Mutating a nanobody against SsrA-binding protein

The target is bacterial SsrA-binding protein: MKIFNRRAKHDYFLLESIEAGIALTGNEAKSLLLGRAELGSSFVRIRDGEAWLVGVNIPPHGGIQGHDPLRLRKLLLNKEEITSLETKMKQQKLTLVPVSLYNKGRLIKAKLALARGKRQFEKREAKRRKDLDREAEIALKDR

The starting nanobody, numbered sequentially along its chain, is: EVQLVESGGGVVQPGGSLRLSCVASRILVSENIMAWYRQTPGNQRDWLATIYPNGVLLYADSVKGRFTVSRDNAKNTVYLQMNSLRPEDTALYYCRDVTDNYWGQGTLVTVSS

The predicted pose of the binder on its target:
């Protein structure tokens, strides 16, 4: 099983990468082994010395109740790795994004990459302006 | 800090429609992963729908075809259009900013005769 974040190379210049484990429920692991996840716009947040995988949607397997497909998931990295990543992210103004999820035997791993947004601010600003311009044009036509 | 204010809840008959709104502050709904959940007494919150910054929409099987998530970037608002409402849709409905992990206070929807 291997699931790619198709948006990663589109949105970012990908720099160095690292492999991490993921703390999953059994139901989440089953969905991932079937290749079922959405990784677009997801990222890693480091907080209080822990790394968290944010925004990955893992749908329920078998229709269980109480499943949150957007649950925050702890990434399994040692303390030195987390400290090194956090320092680089702060000093070089980088983000950390999942590039792929895959199984390594019975374990599910993530490839994480330090990343620099290509034109993320310009893309967001251009889209915001286009949305505002479209709304203004619609309002004028309704008059 | 992020604030999310849901509105649009109320009492509606089976088969009716409601549109919920979630007005956000201190974030842009166009840049964050936004989601709707609902909760009945004694149960965990159930995920309903997600809208991603790139426009991808995901729905729980229980609401697919009846509910539609959307957003209005100029008003910084996320919507949940609920059609063909059933008594089992009665719940407290929450907006969530998944990116920053903030929740709104919820808006109550009651589907009854």
């Amino acid at each position: 099983m291997k699931i790619f974040n198709r948006r990663a190379k589109h949105d970012y210049f990908l720099l160095e990468s690292i492999e991490a484990g993921i703390a999953l429920t059994g139901n989440e692991a089953k969905s991932l082994l079937l290749g079922r996840a959405e990784l677009g716009s997801s990222f890693v947040r480091i907080r209080d010395g822990e790394a968290w995988l944010v925004g990955v949607n893992i749908p329920p397997h078998g229709g269980i109740q109480g499943h949150d497909p957007l649950r925050l998931r702890k990434l399994l990295l040692n303390k030195e790795e987390i400290t090194s990543l956090e320092t680089k992210m702060k000093q070089q103004k980088l983000t950390l994004v999942p590039v792929s999820l895959y199984n390594k035997g019975r374990l599910i791993k993530a490839k994480l990459a330090l990343a620099r947004g290509k034109r993320q601010f310009e893309k967001r600003e251009a889209k915001r302006r286009k949305d505002l311009d479209r709304e203004a044009e619609i309002a004028l036509k309704d008059r | 800090e992020v604030q999310l204010v849901e509105s649009g809840g109320g009492v509606v008959q089976p088969g009716g429609s409601l549109r919920l709104s979630c007005v956000a502050s201190r974030i842009l709904v166009s840049e964050n992963i936004m989601a709707w959940y609902r909760q009945t007494p004694g149960n965990q919150r159930d995920w309903l729908a997600t809208i991603y910054p790139n426009g991808v929409l995901l729905y729980a099987d229980s609401v697919k075809g009846r509910f539609t998530v959307s957003r209005d970037n100029a008003k910084n608002t996320v919507y949940l259009q609920m059609n063909s409402l059933r008594p089992e849709d009665t719940a407290l409905y929450y907006c969530r900013d998944v990116t920053d992990n903030y929740w709104g206070q919820g808006t109550l929807v009651t589907v009854s005769s």

All structures and outcomes here are a model's predictions, and none has been checked by experiment.

What does V56T do in the nanobody's CDR2 loop? Predicted affinity is essentially unchanged, so the starting design remains the parent sequence. Neither valine nor threonine makes a lasting contact with the target, which probably explains why the added hydroxyl matters so little.

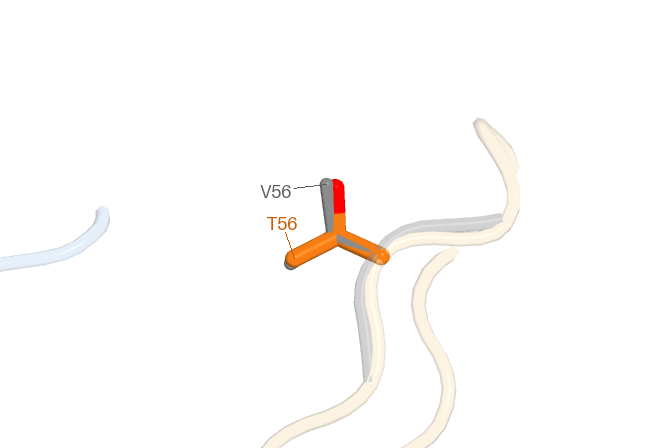
V56T is shown with the old binder laid onto the new pose, the old side chain gray and the new one orange; target residues, blue in close-ups, are too distant to appear. Only one of the repeated predictions is pictured each time, with dashes for its possible hydrogen bonds; the text counts only contacts that most of the models share.

How does R96I, in CDR3, fare? The mutant is far less likely to bind, by the model. The binder's R96 forms a salt bridge with target D68, and with isoleucine there the model finds no reliable pose. A short hydrocarbon side chain cannot pair with a carboxylate, a likely reason for the loss.

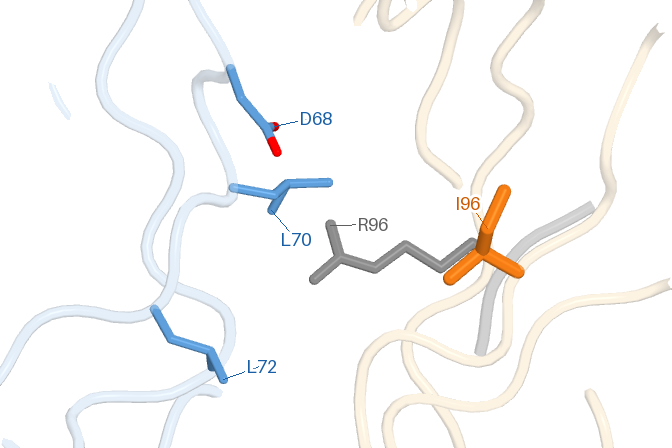
R96I is shown with target D68, L70 and L72.

What happens with Y52E in CDR2? Predicted affinity decreases sharply. The binder's Y52 rests against target E38 and G40 and hydrogen-bonds to the backbone of target G55, while the mutant cannot be placed with confidence. Glutamate removes the ring and may also be repelled by E38.

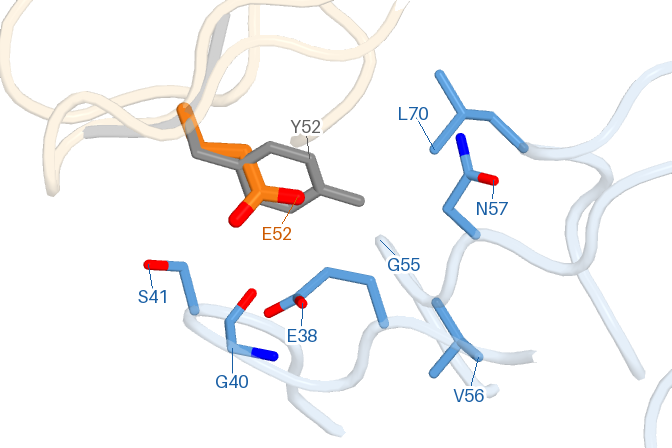
Y52E is laid onto the parent's pose, near target E38, G40 and G55.

What about T50Y+V98T, in CDR2 and CDR3? The pair brings a large predicted loss. Both original residues lean on target L70, and the mutant has no dependable pose. Tyrosine may crowd that leucine, and threonine may offer it a less hydrophobic partner, but the two effects cannot be separated.

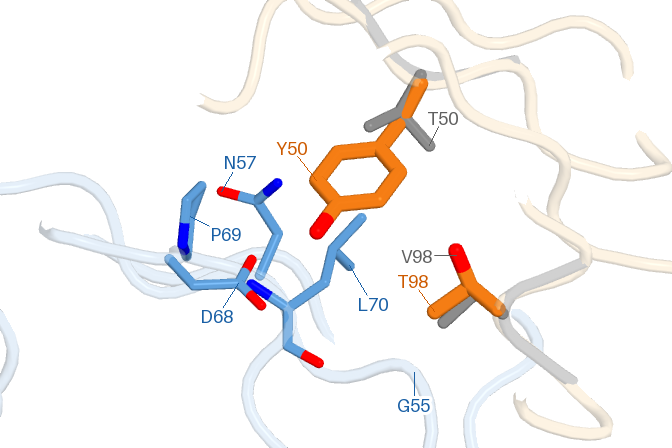
T50Y+V98T is laid onto the parent's pose, near target D68, P69 and L70.

How does Y52L compare with the parent sequence? By the model, it is much less likely to bind. No convincing pose replaces the one in which tyrosine meets target E38, G40 and G55. Leucine is uncharged, so repulsion alone cannot explain this position's sensitivity; the flat ring, its hydroxyl or both seem to matter.

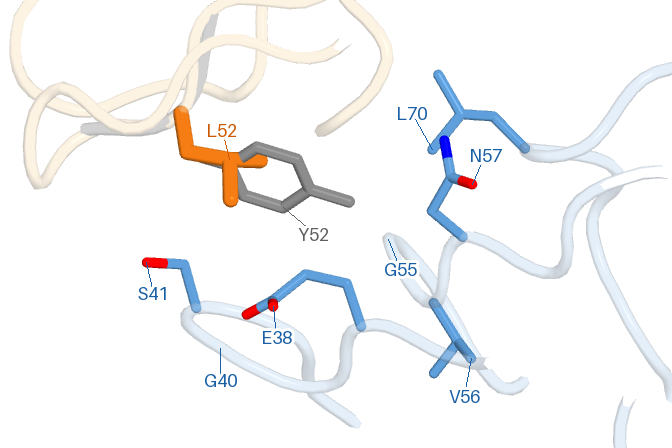
Y52L is laid onto the parent's pose, beside target E38, G40 and G55.

What does V98L do in CDR3? Predicted affinity decreases, and the starting design is still the parent. Leucine keeps valine's contact with target L70 and also reaches target V54. The pose shifts, bringing binder W47 against target L70 and taking binder I33 off target G55. The larger side chain may disturb the overall fit, though the contacts alone do not explain the loss.

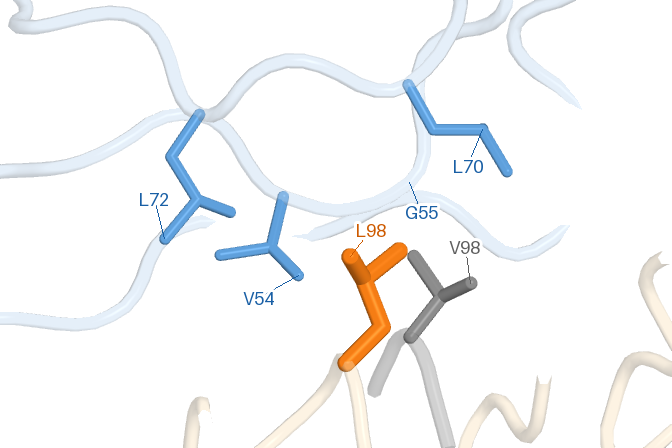
V98L is shown with target V54, G55, L70 and L72.

What follows from N54Q in CDR2? Predicted affinity increases, and this mutant becomes the parent sequence. Asparagine only grazes target R7, whereas glutamine, in a shifted pose, lies against target R7 and G40 and hydrogen-bonds to target S41. One extra methylene appears to bring the same neutral amide within reach of these loop residues.

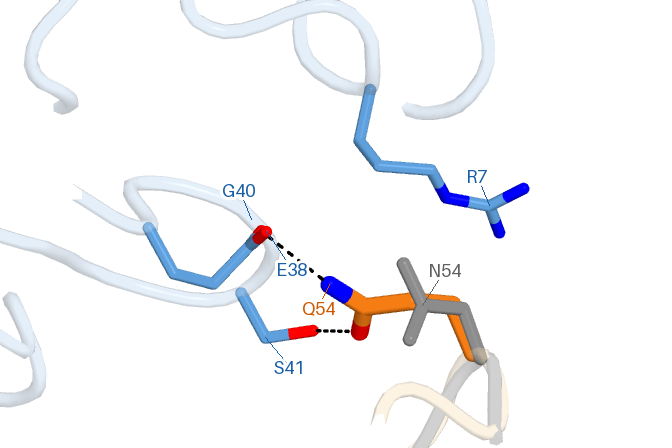
N54Q is shown near target R7, G40 and S41, with the old binder laid onto the new pose.

And Q54D, at the same position? The result is a large predicted loss, so glutamine stays. Aspartate remains against target R7 and forms a salt bridge with it, but gives up target G40 and the hydrogen bond to target S41. The new charge pair apparently cannot make up for losing a longer, neutral side chain.

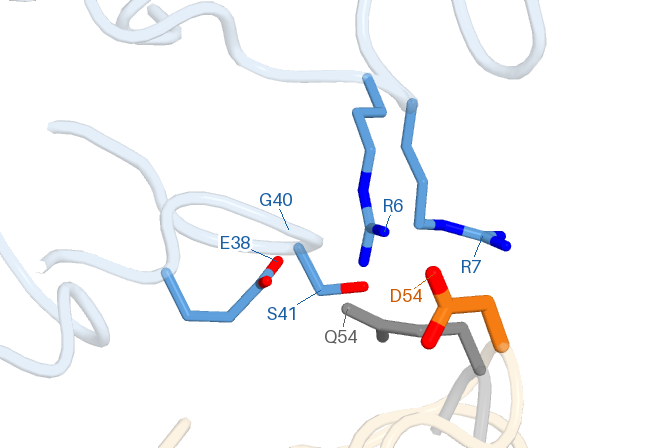
Q54D is shown with target R7, E38, G40 and S41.

How does D100N fare in CDR3? The model finds it about as likely to bind as the parent sequence, which is kept. Although the pose shifts, aspartate and asparagine both only brush target R45. The negative charge seems to contribute little in this parent.

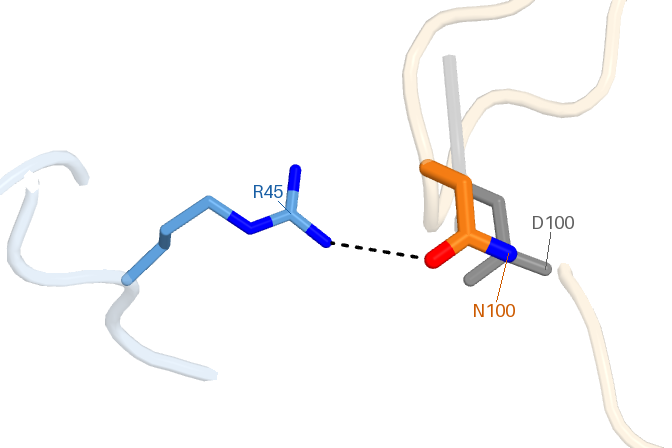
D100N is shown beside target R45.

What comes of L58R+N101D, in CDR2 and CDR3? Predicted affinity decreases, and neither mutation is kept. Binder L58 sits against target E38 and N57, while arginine makes a salt bridge to E38 instead. Binder D101 meets target L72, where asparagine has no stable contact. The pose also shifts, and binder Y52 leaves target G40. This rearrangement may outweigh the new contacts, but neither mutation can be blamed alone.

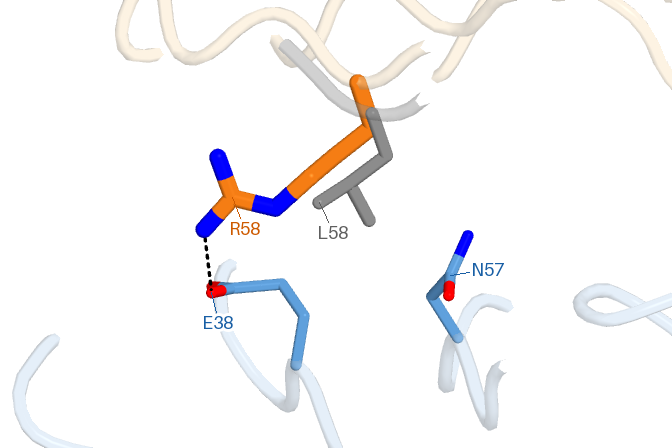
L58R is shown with target E38 and N57.

What is the effect of R96M in CDR3? It produces a large predicted loss. In the current parent, R96 only skims target D68 and L70, yet the methionine mutant has no reliable pose. Such light contacts do not explain so large an effect. Taken with R96I, it suggests that a positive charge near D68 matters, and that a long, flexible side chain is not enough.

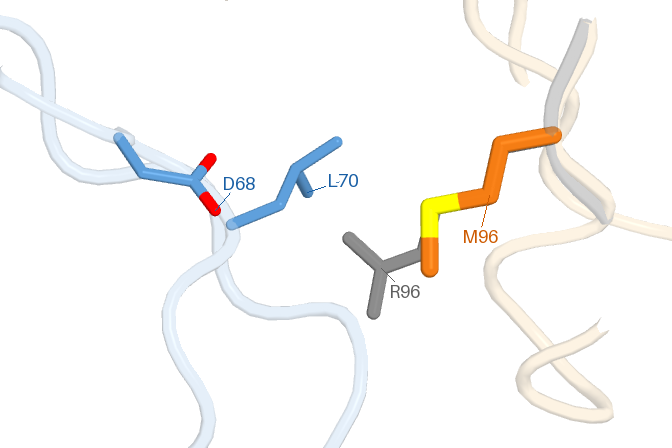
R96M is laid onto the parent's pose, near target D68 and L70.

What does Y52F, which removes only a hydroxyl, do? Predicted affinity decreases steeply. In a shifted pose, phenylalanine still touches target E38 but loses target G40 and the hydrogen bond to the backbone of target G55. The hydroxyl probably anchors this part of CDR2 in a way that a bare ring cannot.

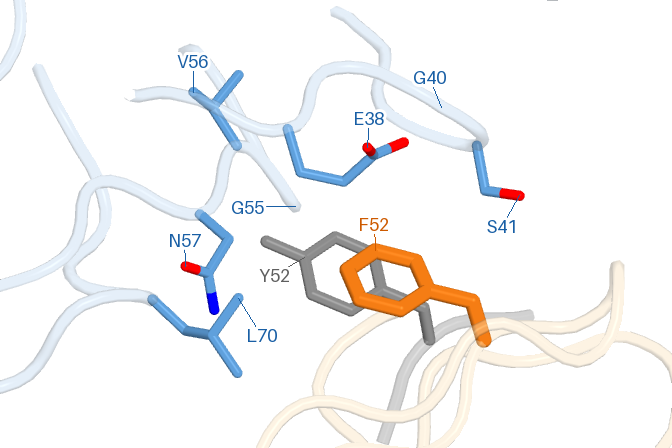
Y52F is shown with target E38, G40 and G55.

How about T99E in CDR3? The model makes this mutant far less likely to bind. Binder T99 nestles against target F43 and has a backbone hydrogen bond with target R45; with glutamate, the pose becomes uncertain. A longer, charged side chain may fit poorly beside the phenylalanine, even with an arginine nearby.

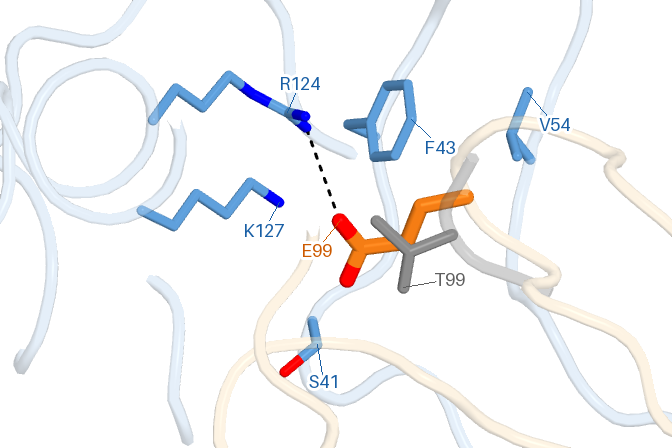
T99E is shown with target F43, V54, R124 and K127.

What does Y52E do now that the parent sequence carries N54Q? Again there is a large predicted loss. Tyrosine still meets target E38, G40 and the G55 backbone in this parent, and the model cannot settle on a pose without it. The nearby glutamine does not appear to make it dispensable.

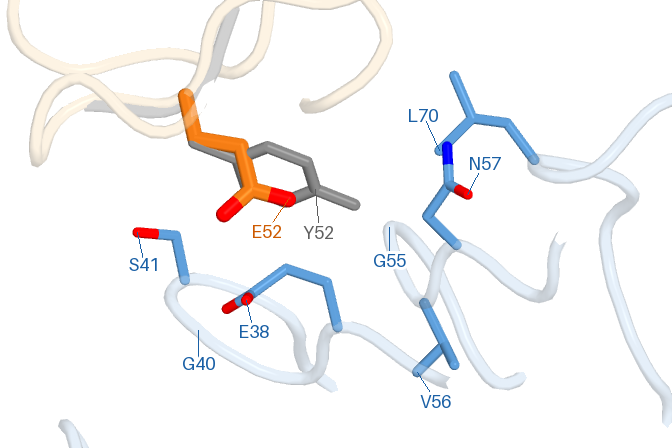
Y52E is laid onto the N54Q parent's pose, near target E38, G40 and G55.

What happens with P53I in CDR2? The mutant is more likely to bind, by the model, and becomes the parent sequence. Proline touches target S41, whereas isoleucine lies against target F43. As the pose shifts, binder I33 trades target G55 for target F43 and V54, binder Q44 reaches target G66, and binder Y52 moves off target E38 and G40. The gain plausibly comes from the two isoleucines gathering around a hydrophobic patch.

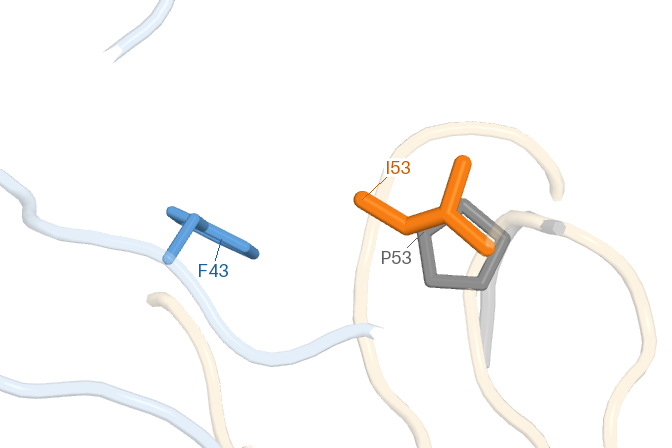
P53I is shown beside target F43, with the old binder laid onto the new pose.

How does L58N+Y102K, in CDR2 and CDR3, fare? It gives a predicted gain, and both mutations join the parent sequence. Leucine's contacts with target E38 and N57 give way to a hydrogen bond from asparagine to E38. Binder Y102 grazes target R47, while lysine has no lasting partner. Elsewhere, binder T99 settles against target R45 and binder Q54 loses its hydrogen bond to target S41. An amide may suit the acidic E38 better than leucine does, but the credit belongs to the pair.

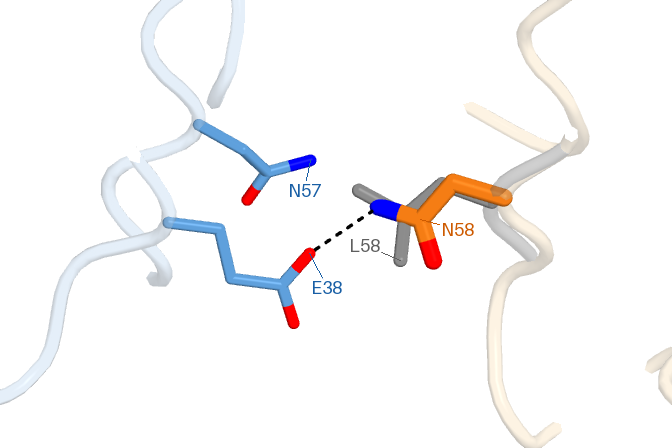
L58N is shown with target E38 and N57.

What does Y52W+N58S do in CDR2? Predicted affinity decreases greatly, and the parent sequence stands. In the parent, Y52 touches target S41 and G55 and hydrogen-bonds to the G55 backbone, while N58 hydrogen-bonds to target E38. The mutant has no trustworthy pose. Tryptophan is bulkier and lacks the hydroxyl, and serine may be too short to reach E38, so either or both could be responsible.

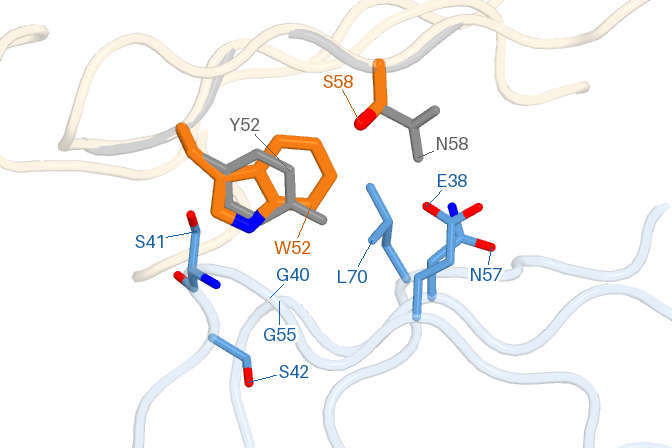
Y52W+N58S is laid onto the parent's pose, near target E38, S41 and G55.

The best design overall carries P53I+N54Q+L58N+Y102K, with a confidently modelled interface and a large predicted gain over the start: EVQLVESGGGVVQPGGSLRLSCVASRILVSENIMAWYRQTPGNQRDWLATIYIQGVLNYADSVKGRFTVSRDNAKNTVYLQMNSLRPEDTALYYCRDVTDNKWGQGTLVTVSS

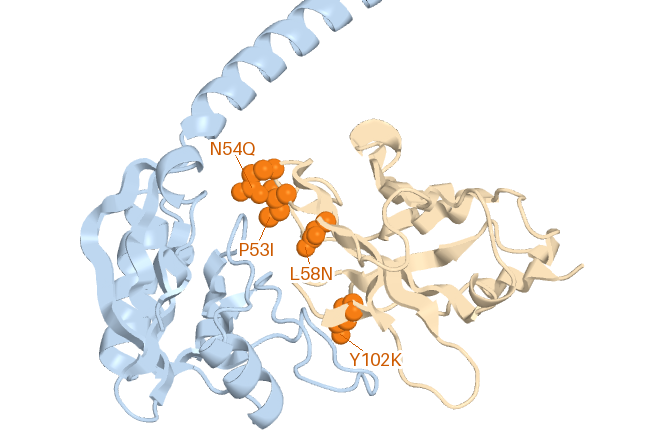
The whole final complex is shown with the target pale blue, the binder pale orange and the side chains that differ from the start as orange spheres.

Against this target, the predictions favor tyrosine at binder position 52, hydrogen-bonded to the target's G55 backbone, and arginine at 96, paired with target D68, which also takes a hydrogen bond from binder Y37. They favor modestly sized side chains against the target's hydrophobic residues: binder I33, I53 and T99 around F43, and binder T50 and V98 on L70, alongside the framework's W47. Neutral amides appear to suit the polar loops. Binder Q54 hydrogen-bonds to target Y12 in the final model, and binder N58, whose gain is seen only together with K102, hydrogen-bonds to target E38. Binder positions 56 and 100 tolerate the conservative changes tried.

The predictions argue against replacing binder Y52, putting hydrophobic residues at 96, placing acids at 54 or 99, and probably against adding bulk beside target L70. A new salt bridge is not enough for a predicted gain, and the model favors designs that keep the anchors at 52 and 96 while adjusting reach and hydrophobic fit in the rest of CDR2.